# Designing an antibody Fv against a bacterial Rieske domain-containing protein

This site on a bacterial Rieske domain-containing protein poses a mixed chemical problem: acidic and basic side chains lie among small hydrophobic patches and exposed loop backbone. A binder must accommodate both charges while fitting closely enough to hydrogen-bond.

Target: MKDGSRLNEVLLIRLESDALAPETRPYAPEGIVAYSAICTHEGCEVSAWRAEAKILECPCHASLFDPRDSARVVSGPARKRLSRLPLKIVDGALVAGGGFSGRVGFQPG

Starting Fv: VH: EVQLVQSGAEVKKPGASVKVSCKASGYTKKDGQYHWVRQAPGQGLEWMGRITDADGETNYAQKFQGRVTMTRDTSISTAYMELSRLRSDDTAVYYCARNTIEYWGQGTLVTVSS VL: QSVLTQPPSVSEAPRQRVTISCSGSSSNIGRYVVHWYQQLPGKAPKLLIYYNNYRPAGVSDRFSGSKSGTSASLAISGLQSEDEADYYCAAWDDSTDGDVFGGGTKLTVL

Backbone model:
């Protein structure tokens, strides 16, 4: 597992608000979503972006996550969505609205 | 942009082993996976397993557990699939594919006959 | 037996539309994206549709994909003789902990 600063790595993605799942919209002001960058399969960095399909890919084992639906797994081997960082706008600035929605990264056992 | 070139056709007797190679060229070998898929004559595609290029981790279809070994040599961008204890119903064209089964090799015919 | 079920064959006249079905379960299509492959006679398979309904560059917009529940469909409009091929669906499957293909569908354009 990486040190604590790497566990806080965040993916910020701007999407069309009307493409977001209803459960995702409250956490995504102006269509901007934030997710942990640490893959839930074995802790690799989710570093690949399929721009046309707007799908996140972990390149280590090809797990796929849909950022429009709270980073839901849409192809394995990962079994859990990426943790979501809720966002809000305070005084015109985009800020975190709380902590990650669950444990970050690989979850043994 | 990725090209996969496989080794040539093989004829084997029952009980032997075969090792098919798949050389990748054209691009990065940093990320991705090699998949092996076979197709018996007149039959459909059958996924055999995959190997992750970066760490060599494998995942085999249950049907081939104990008979298949997948390896790769990152220094020459080549993946290998070895199938042991061959029988006549292993006669098939064996394909390698890369990334999320996006780029395909030309196929390697393996014929198992006595 | 294939985890994903496709009709063994379909046929339709030139310039018409055909659909090819792919039936799965909650452990695959019901949860995960579907890909489609075209295999022309004597050739290696080629990616035709990915992530349910996206086309790679170079694939005609006559090809489209959809999914509903635990089933997926490939539609081909404006059928041409060069569309005669075998078509396979594929998805991740939790029960086998790996990728699975449908049994394949032979398309004939009559």
């Amino acid at each position: 597992m990486k040190d604590g600063s790497r566990l806080n790595e965040v993916l910020l993605i701007r999407l069309e608000s009307d493409a977001l799942a209803p459960e995702t919209r409250p956490y995504a002001p102006e269509g901007i979503v934030a997710y942990s960058a640490i893959c839930t399969h074995e802790g690799c960095e989710v570093s690949a972006w399929r721009a046309e399909a707007k799908i996140l890919e972990c390149p280590c084992h090809a797990s796929l996550f849909d950022p429009r639906d709270s980073a839901r797994v849409v192809s394995g081997p990962a079994r859990k969505r990426l943790s979501r960082l809720p966002l809000k706008i305070v005084d015109g600035a985009l800020v975190a609205g709380g902590g990650f929605s669950g444990r970050v990264g690989f979850q043994p056992g | 942009e990725v090209q996969l070139v496989q080794s040539g056709a093989e004829v084997k007797k029952p009980g032997a082993s075969v090792k098919v190679s798949c050389k990748a060229s054209g691009y990065t070998k940093k990320d991705g996976q090699y998949h092996w898929v076979r197709q018996a004559p007149g039959q459909g595609l059958e996924w055999m397993g995959r190997i992750t290029d970066a760490d060599g981790e494998t995942n085999y279809a249950q049907k081939f557990q104990g008979r298949v070994t997948m390896t790769r040599d990152t220094s020459i961008s080549t993946a290998y699939m070895e199938l042991s204890r061959l029988r006549s119903d292993d006669t098939a064209v064996y394909y390698c594919a890369r990334n999320t089964i996006e780029y395909w090799g030309q196929g390697t015919l393996v014929t198992v006959s006595s | 037996q294939s985890v994903l079920t496709q009709p063994p064959s379909v046929s339709e006249a030139p310039r018409q539309r055909v659909t090819i079905s792919c039936s799965g379960s909650s452990s695959n299509i019901g949860r995960y994206v579907v890909h489609w492959y075209q295999q022309l006679p004597g050739k290696a398979p080629k990616l035709l549709i990915y992530y349910n309904n996206y086309r790679p560059a170079g694939v005609s917009d006559r090809f489209s994909g959809s999914k509903s529940g635990t089933s997926a469909s490939l539609a081909i409009s404006g059928l041409q003789s060069e569309d005669e091929a075998d078509y396979y669906c594929a998805a991740w499957d939790d029960s086998t902990d790996g990728d699975v293909f449908g049994g394949g569908t032979k398309l004939t354009v009559l």

All structures and binding changes here are computed, and none has been checked by experiment. Numbering is sequential along each chain. Each variant is compared with the reference, the best design so far.

## Variant 1

Problem: What does heavy D55E with light D99F do?

Solution: It ranks far worse, with no reliable pose. In the reference, heavy D55 in CDR-H2 lies near the like-charged target E42, while light D99 in CDR-L3 makes no lasting contact. The two effects cannot be separated here.

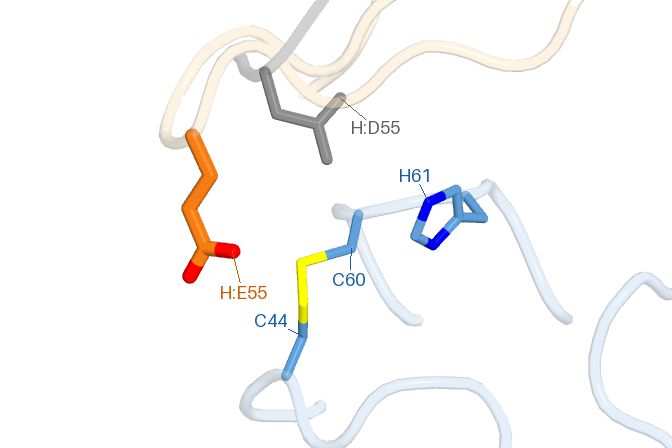
Heavy D55E beside target C44, C60 and H61, with the old side chain gray, the new one orange and target residues blue. Each close-up shows one of several predicted models, with close polar atoms joined by dashes; the text counts only contacts that most of the models share.

## Variant 2

Problem: How does heavy D31L/D55E fare?

Solution: Predicted binding is weaker. D31 in CDR-H1 originally rests against target P59. Leucine might suit a proline neighbor, but the model is too uncertain to show its contacts.

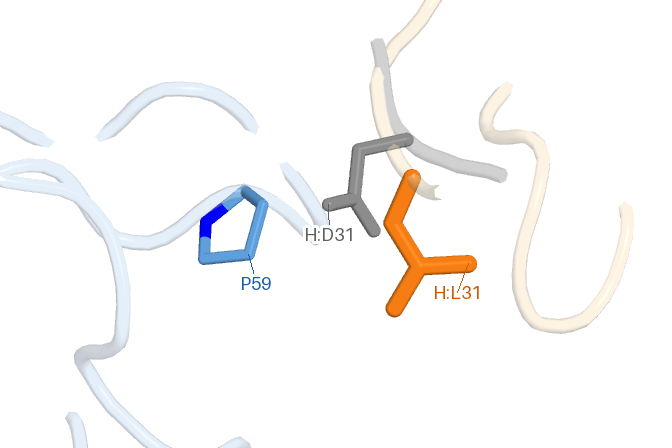
Heavy D31L beside target P59.

## Variant 3

Problem: What follows from heavy T52A with light D94S?

Solution: The pair ranks better and becomes the reference. Heavy 52 gives up a hydrogen bond to the target C60 backbone, and light 94 loses its salt bridge to target R79. New hydrogen bonds join heavy R50 to the target H61 backbone, light Y50 to target E52, and light W92 to the target G76 backbone. Smaller side chains may let the loops settle differently, though neither substitution can be credited alone.

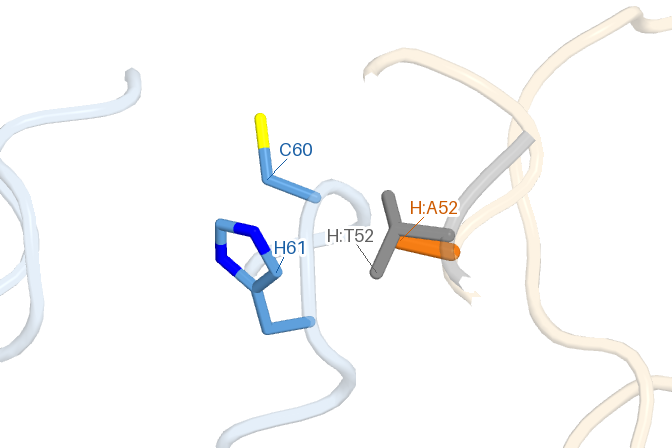
Heavy T52A beside target C60 and H61.

## Variant 4

Problem: What about heavy E102H with light Y51R?

Solution: Predicted binding is far weaker, and the pose is uncertain. Heavy E102 in CDR-H3 only grazes target R50 in the reference, whereas light Y51 in CDR-L2 covers target R50, A53, I55 and L64. Arginine plausibly suits this partly hydrophobic, positively charged patch poorly.

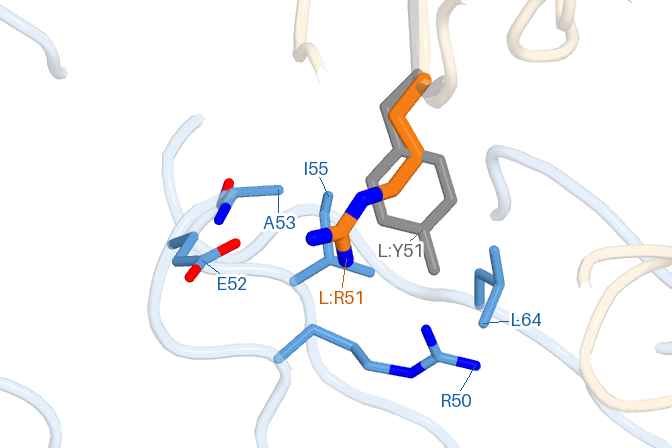
Light Y51R, overlaid on the reference pose, beside target R50, E52, A53, I55 and L64.

## Variant 5

Problem: How does heavy T100D with light Y54F compare?

Solution: It ranks about the same, so the reference stays. Heavy 100 goes from brushing target R50 to forming a salt bridge with it, but sits near the acidic target E57. Heavy E57 loses its hydrogen bond to target H61, and these effects may cancel. Light F54 keeps tyrosine's packing against target E52 and A53.

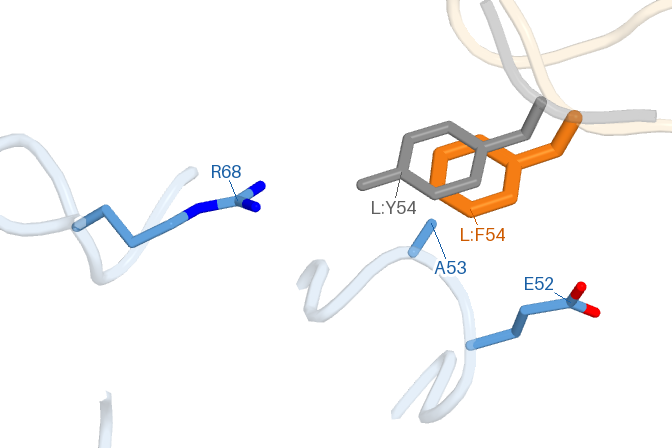
Light Y54F beside target E52, A53 and R68.

## Variant 6

Problem: What comes of heavy D55V with light Y32W?

Solution: This ranks far worse and yields no dependable pose. Valine cannot reproduce D55's hydrogen bond to target H61, and tryptophan may crowd target V74 and S75, where Y32 of CDR-L1 rests. Either could be responsible.

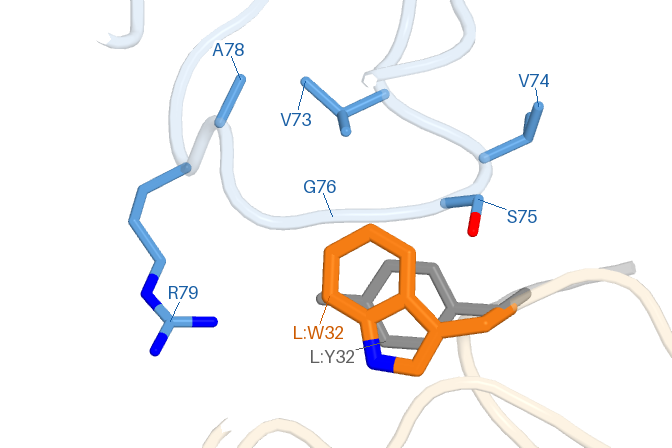
Light Y32W beside target V73, V74, S75 and G76.

## Variant 7

Problem: What does heavy D55E do alone?

Solution: It is predicted to diminish binding. The longer acid lies against target C60, and both heavy 55 and heavy R50 lose their hydrogen bonds to target H61. Since charge is unchanged, geometry is the likely cause.

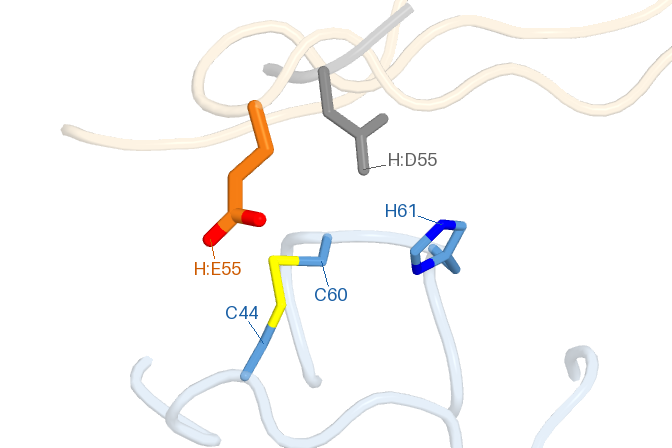
Heavy D55E beside target C44, C60 and H61.

## Variant 8

Problem: What is the effect of heavy Q33V?

Solution: It is predicted to boost binding and is carried forward. Glutamine in CDR-H1 hydrogen-bonds to the backbone of target P59 and C60 and contacts H61 and A62; valine keeps only the H61 packing. Those hydrogen bonds may not repay the cost of stripping water from a flexible amide.

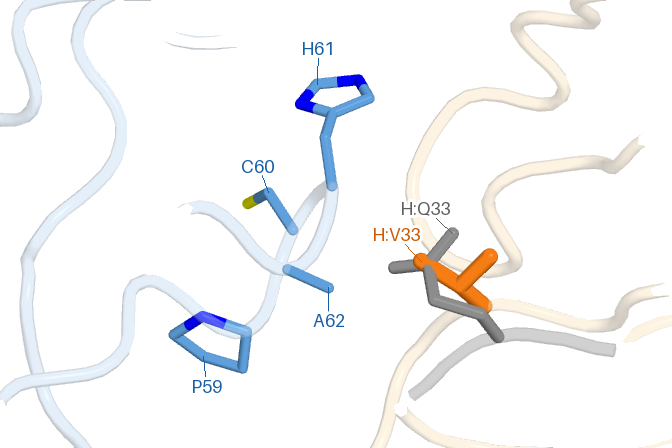
Heavy Q33V beside target P59, C60, H61 and A62.

## Variant 9

Problem: And heavy V33M?

Solution: Predicted binding is essentially unchanged, and valine stays. Methionine also leans on target H61, suggesting that nonpolar contact suffices and extra length adds little.

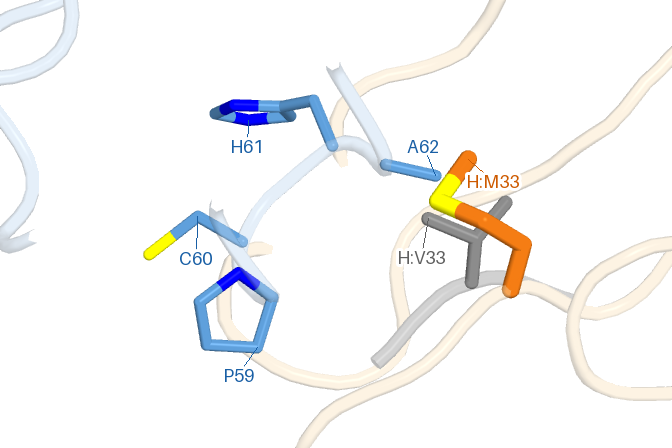
Heavy V33M beside target P59, C60, H61 and A62.

## Variant 10

Problem: How does heavy D55E fare alongside V33?

Solution: It ranks worse. Glutamate keeps the hydrogen bond to target H61 and remains near target E42, but heavy E57 no longer packs against H61. The added length may disturb its neighbors.

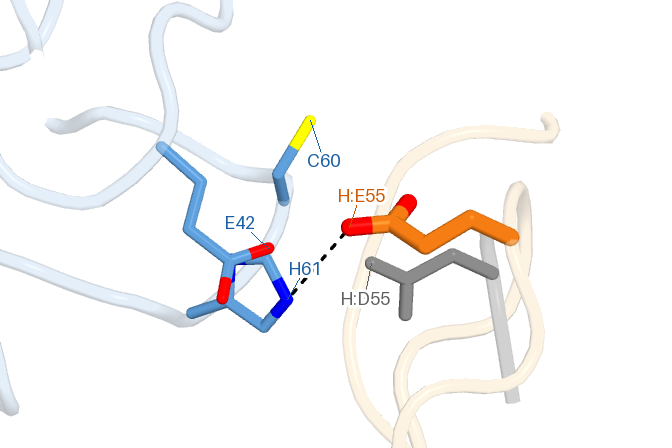
Heavy D55E beside target E42, C60 and H61.

## Variant 11

Problem: What does heavy E57Y with light Y51Q do?

Solution: Predicted binding is far weaker, with no trustworthy pose. Heavy E57, though near target E42, provides packing and a hydrogen bond at target H61. Glutamine at light 51 removes the ring covering target I55 and L64. Either change could matter.

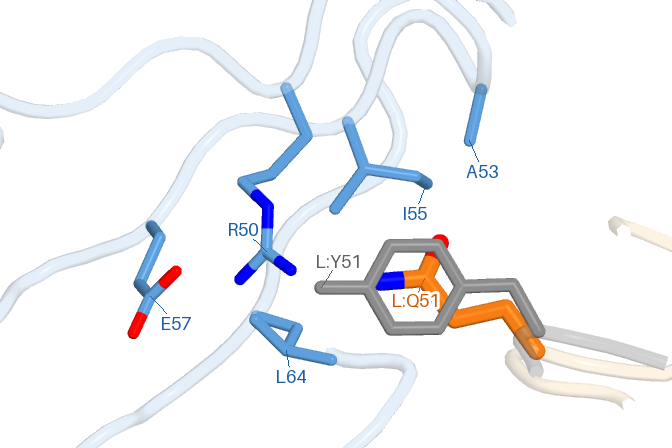
Light Y51Q, overlaid on the reference pose, beside target R50, A53, I55, E57 and L64.

## Variant 12

Problem: How does heavy A52V with light Y54L compare?

Solution: It ranks far worse, and the complex cannot be placed reliably. Valine adds branching where alanine meets target H61, while leucine replaces the flat ring against target E52 and A53. Crowding or lost aromatic packing could explain it.

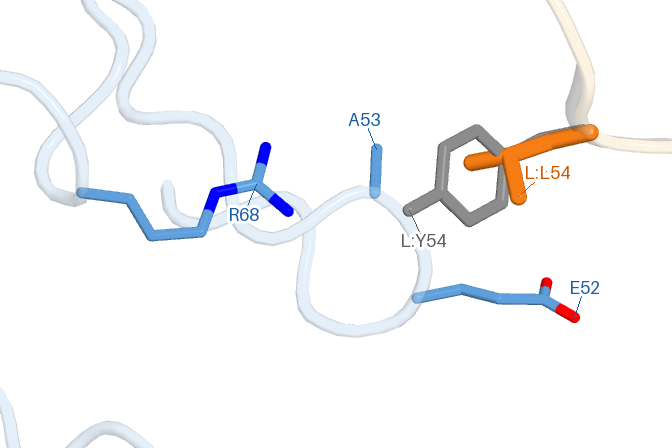
Light Y54L beside target E52, A53 and R68.

## Variant 13

Problem: What follows from heavy T100N?

Solution: Predicted binding is stronger, making this the reference. Threonine in CDR-H3 just reaches target L64; asparagine lightly brushes target E57, A62 and L64. A neutral amide may suit this spot beside an acid, but such faint contacts do not explain the gain.

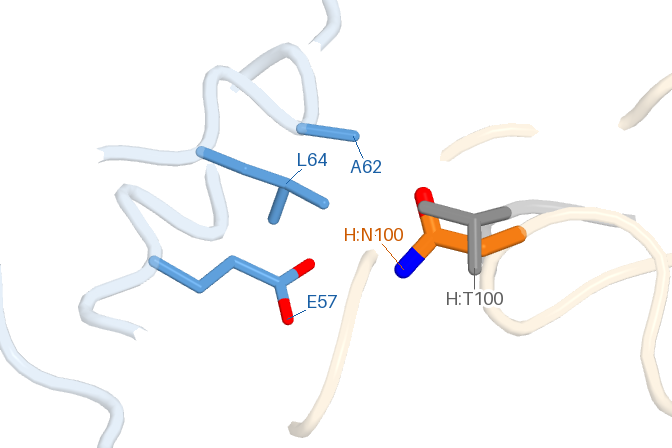
Heavy T100N beside target E57, A62 and L64.

## Variant 14

Problem: What does heavy D55E do alongside N100?

Solution: It ranks far worse. Position 55 keeps its hydrogen bond to target H61 but stops packing there. Heavy A54 leaves target C60, while heavy R50 gains contact with target P77. The longer side chain seems to upset the fit of CDR-H2.

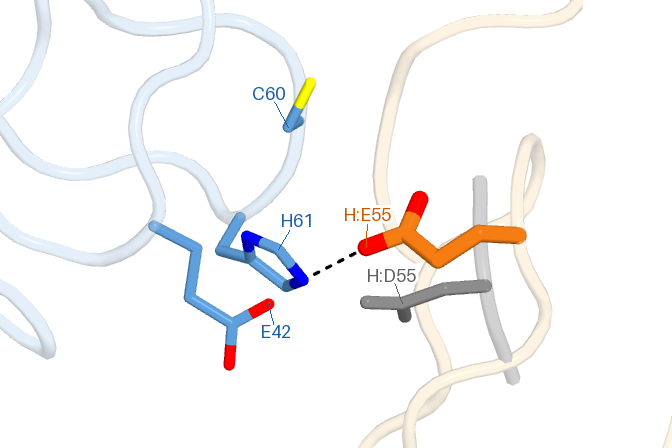
Heavy D55E beside target E42, C60 and H61.

## Variant 15

Problem: How does heavy D31L/D55E fare on this reference?

Solution: The pair is predicted to diminish binding. Leucine removes a like-charge approach to target E57 but only skims target P59 and C60, and E55 has no lasting contact. Heavy G32 and R50 lose hydrogen bonds to the target P59 and H61 backbone, and light Y32 leaves target S75. D55E alone already ranks worse, so leucine's role is unresolved.

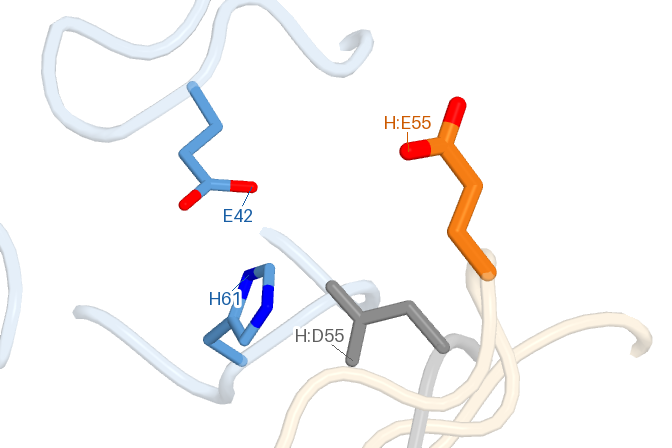
Heavy D55E beside target E42 and H61.

## What this target wants

The best design is variant 13, carrying heavy Q33V/T52A/T100N and light D94S. It ranks far better than the start, with moderate confidence in its predicted interface.

Final Fv: VH: EVQLVQSGAEVKKPGASVKVSCKASGYTKKDGVYHWVRQAPGQGLEWMGRIADADGETNYAQKFQGRVTMTRDTSISTAYMELSRLRSDDTAVYYCARNNIEYWGQGTLVTVSS VL: QSVLTQPPSVSEAPRQRVTISCSGSSSNIGRYVVHWYQQLPGKAPKLLIYYNNYRPAGVSDRFSGSKSGTSASLAISGLQSEDEADYYCAAWDSSTDGDVFGGGTKLTVL

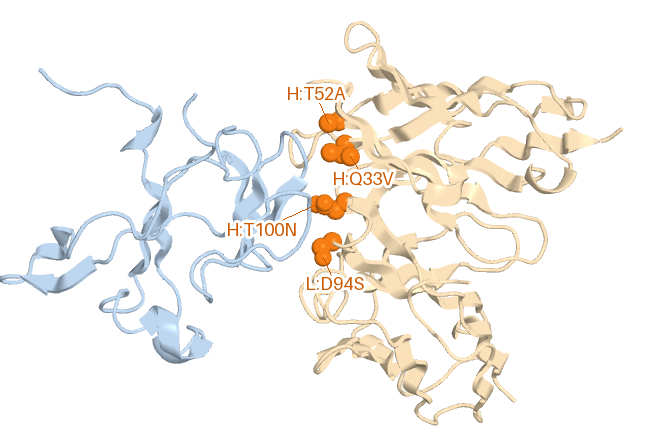
The final complex, with the target pale blue, the binder pale orange and side chains that differ from the start as orange spheres.

Around target P59, C60 and H61, the predictions favor nonpolar valine or methionine at heavy 33, aspartate at heavy 55 and, tentatively, alanine at heavy 52. Heavy G32 and R50 hydrogen-bond to this loop's backbone, and asparagine is preferred nearby at heavy 100.

In the modelled light chain, Y51 covers target R50, A53, I55 and L64, and an aromatic ring at 54 meets target E52 and A53. Light residues 31 to 33 hold target R72, V74 and S75, W92 lies on target G76 and P77, and D97 pairs with target R79.

The predictions argue most clearly against lengthening heavy D55 to glutamate. Replacing light Y51 or enlarging heavy A52 or light Y32 also looks risky, although that evidence comes only from paired substitutions.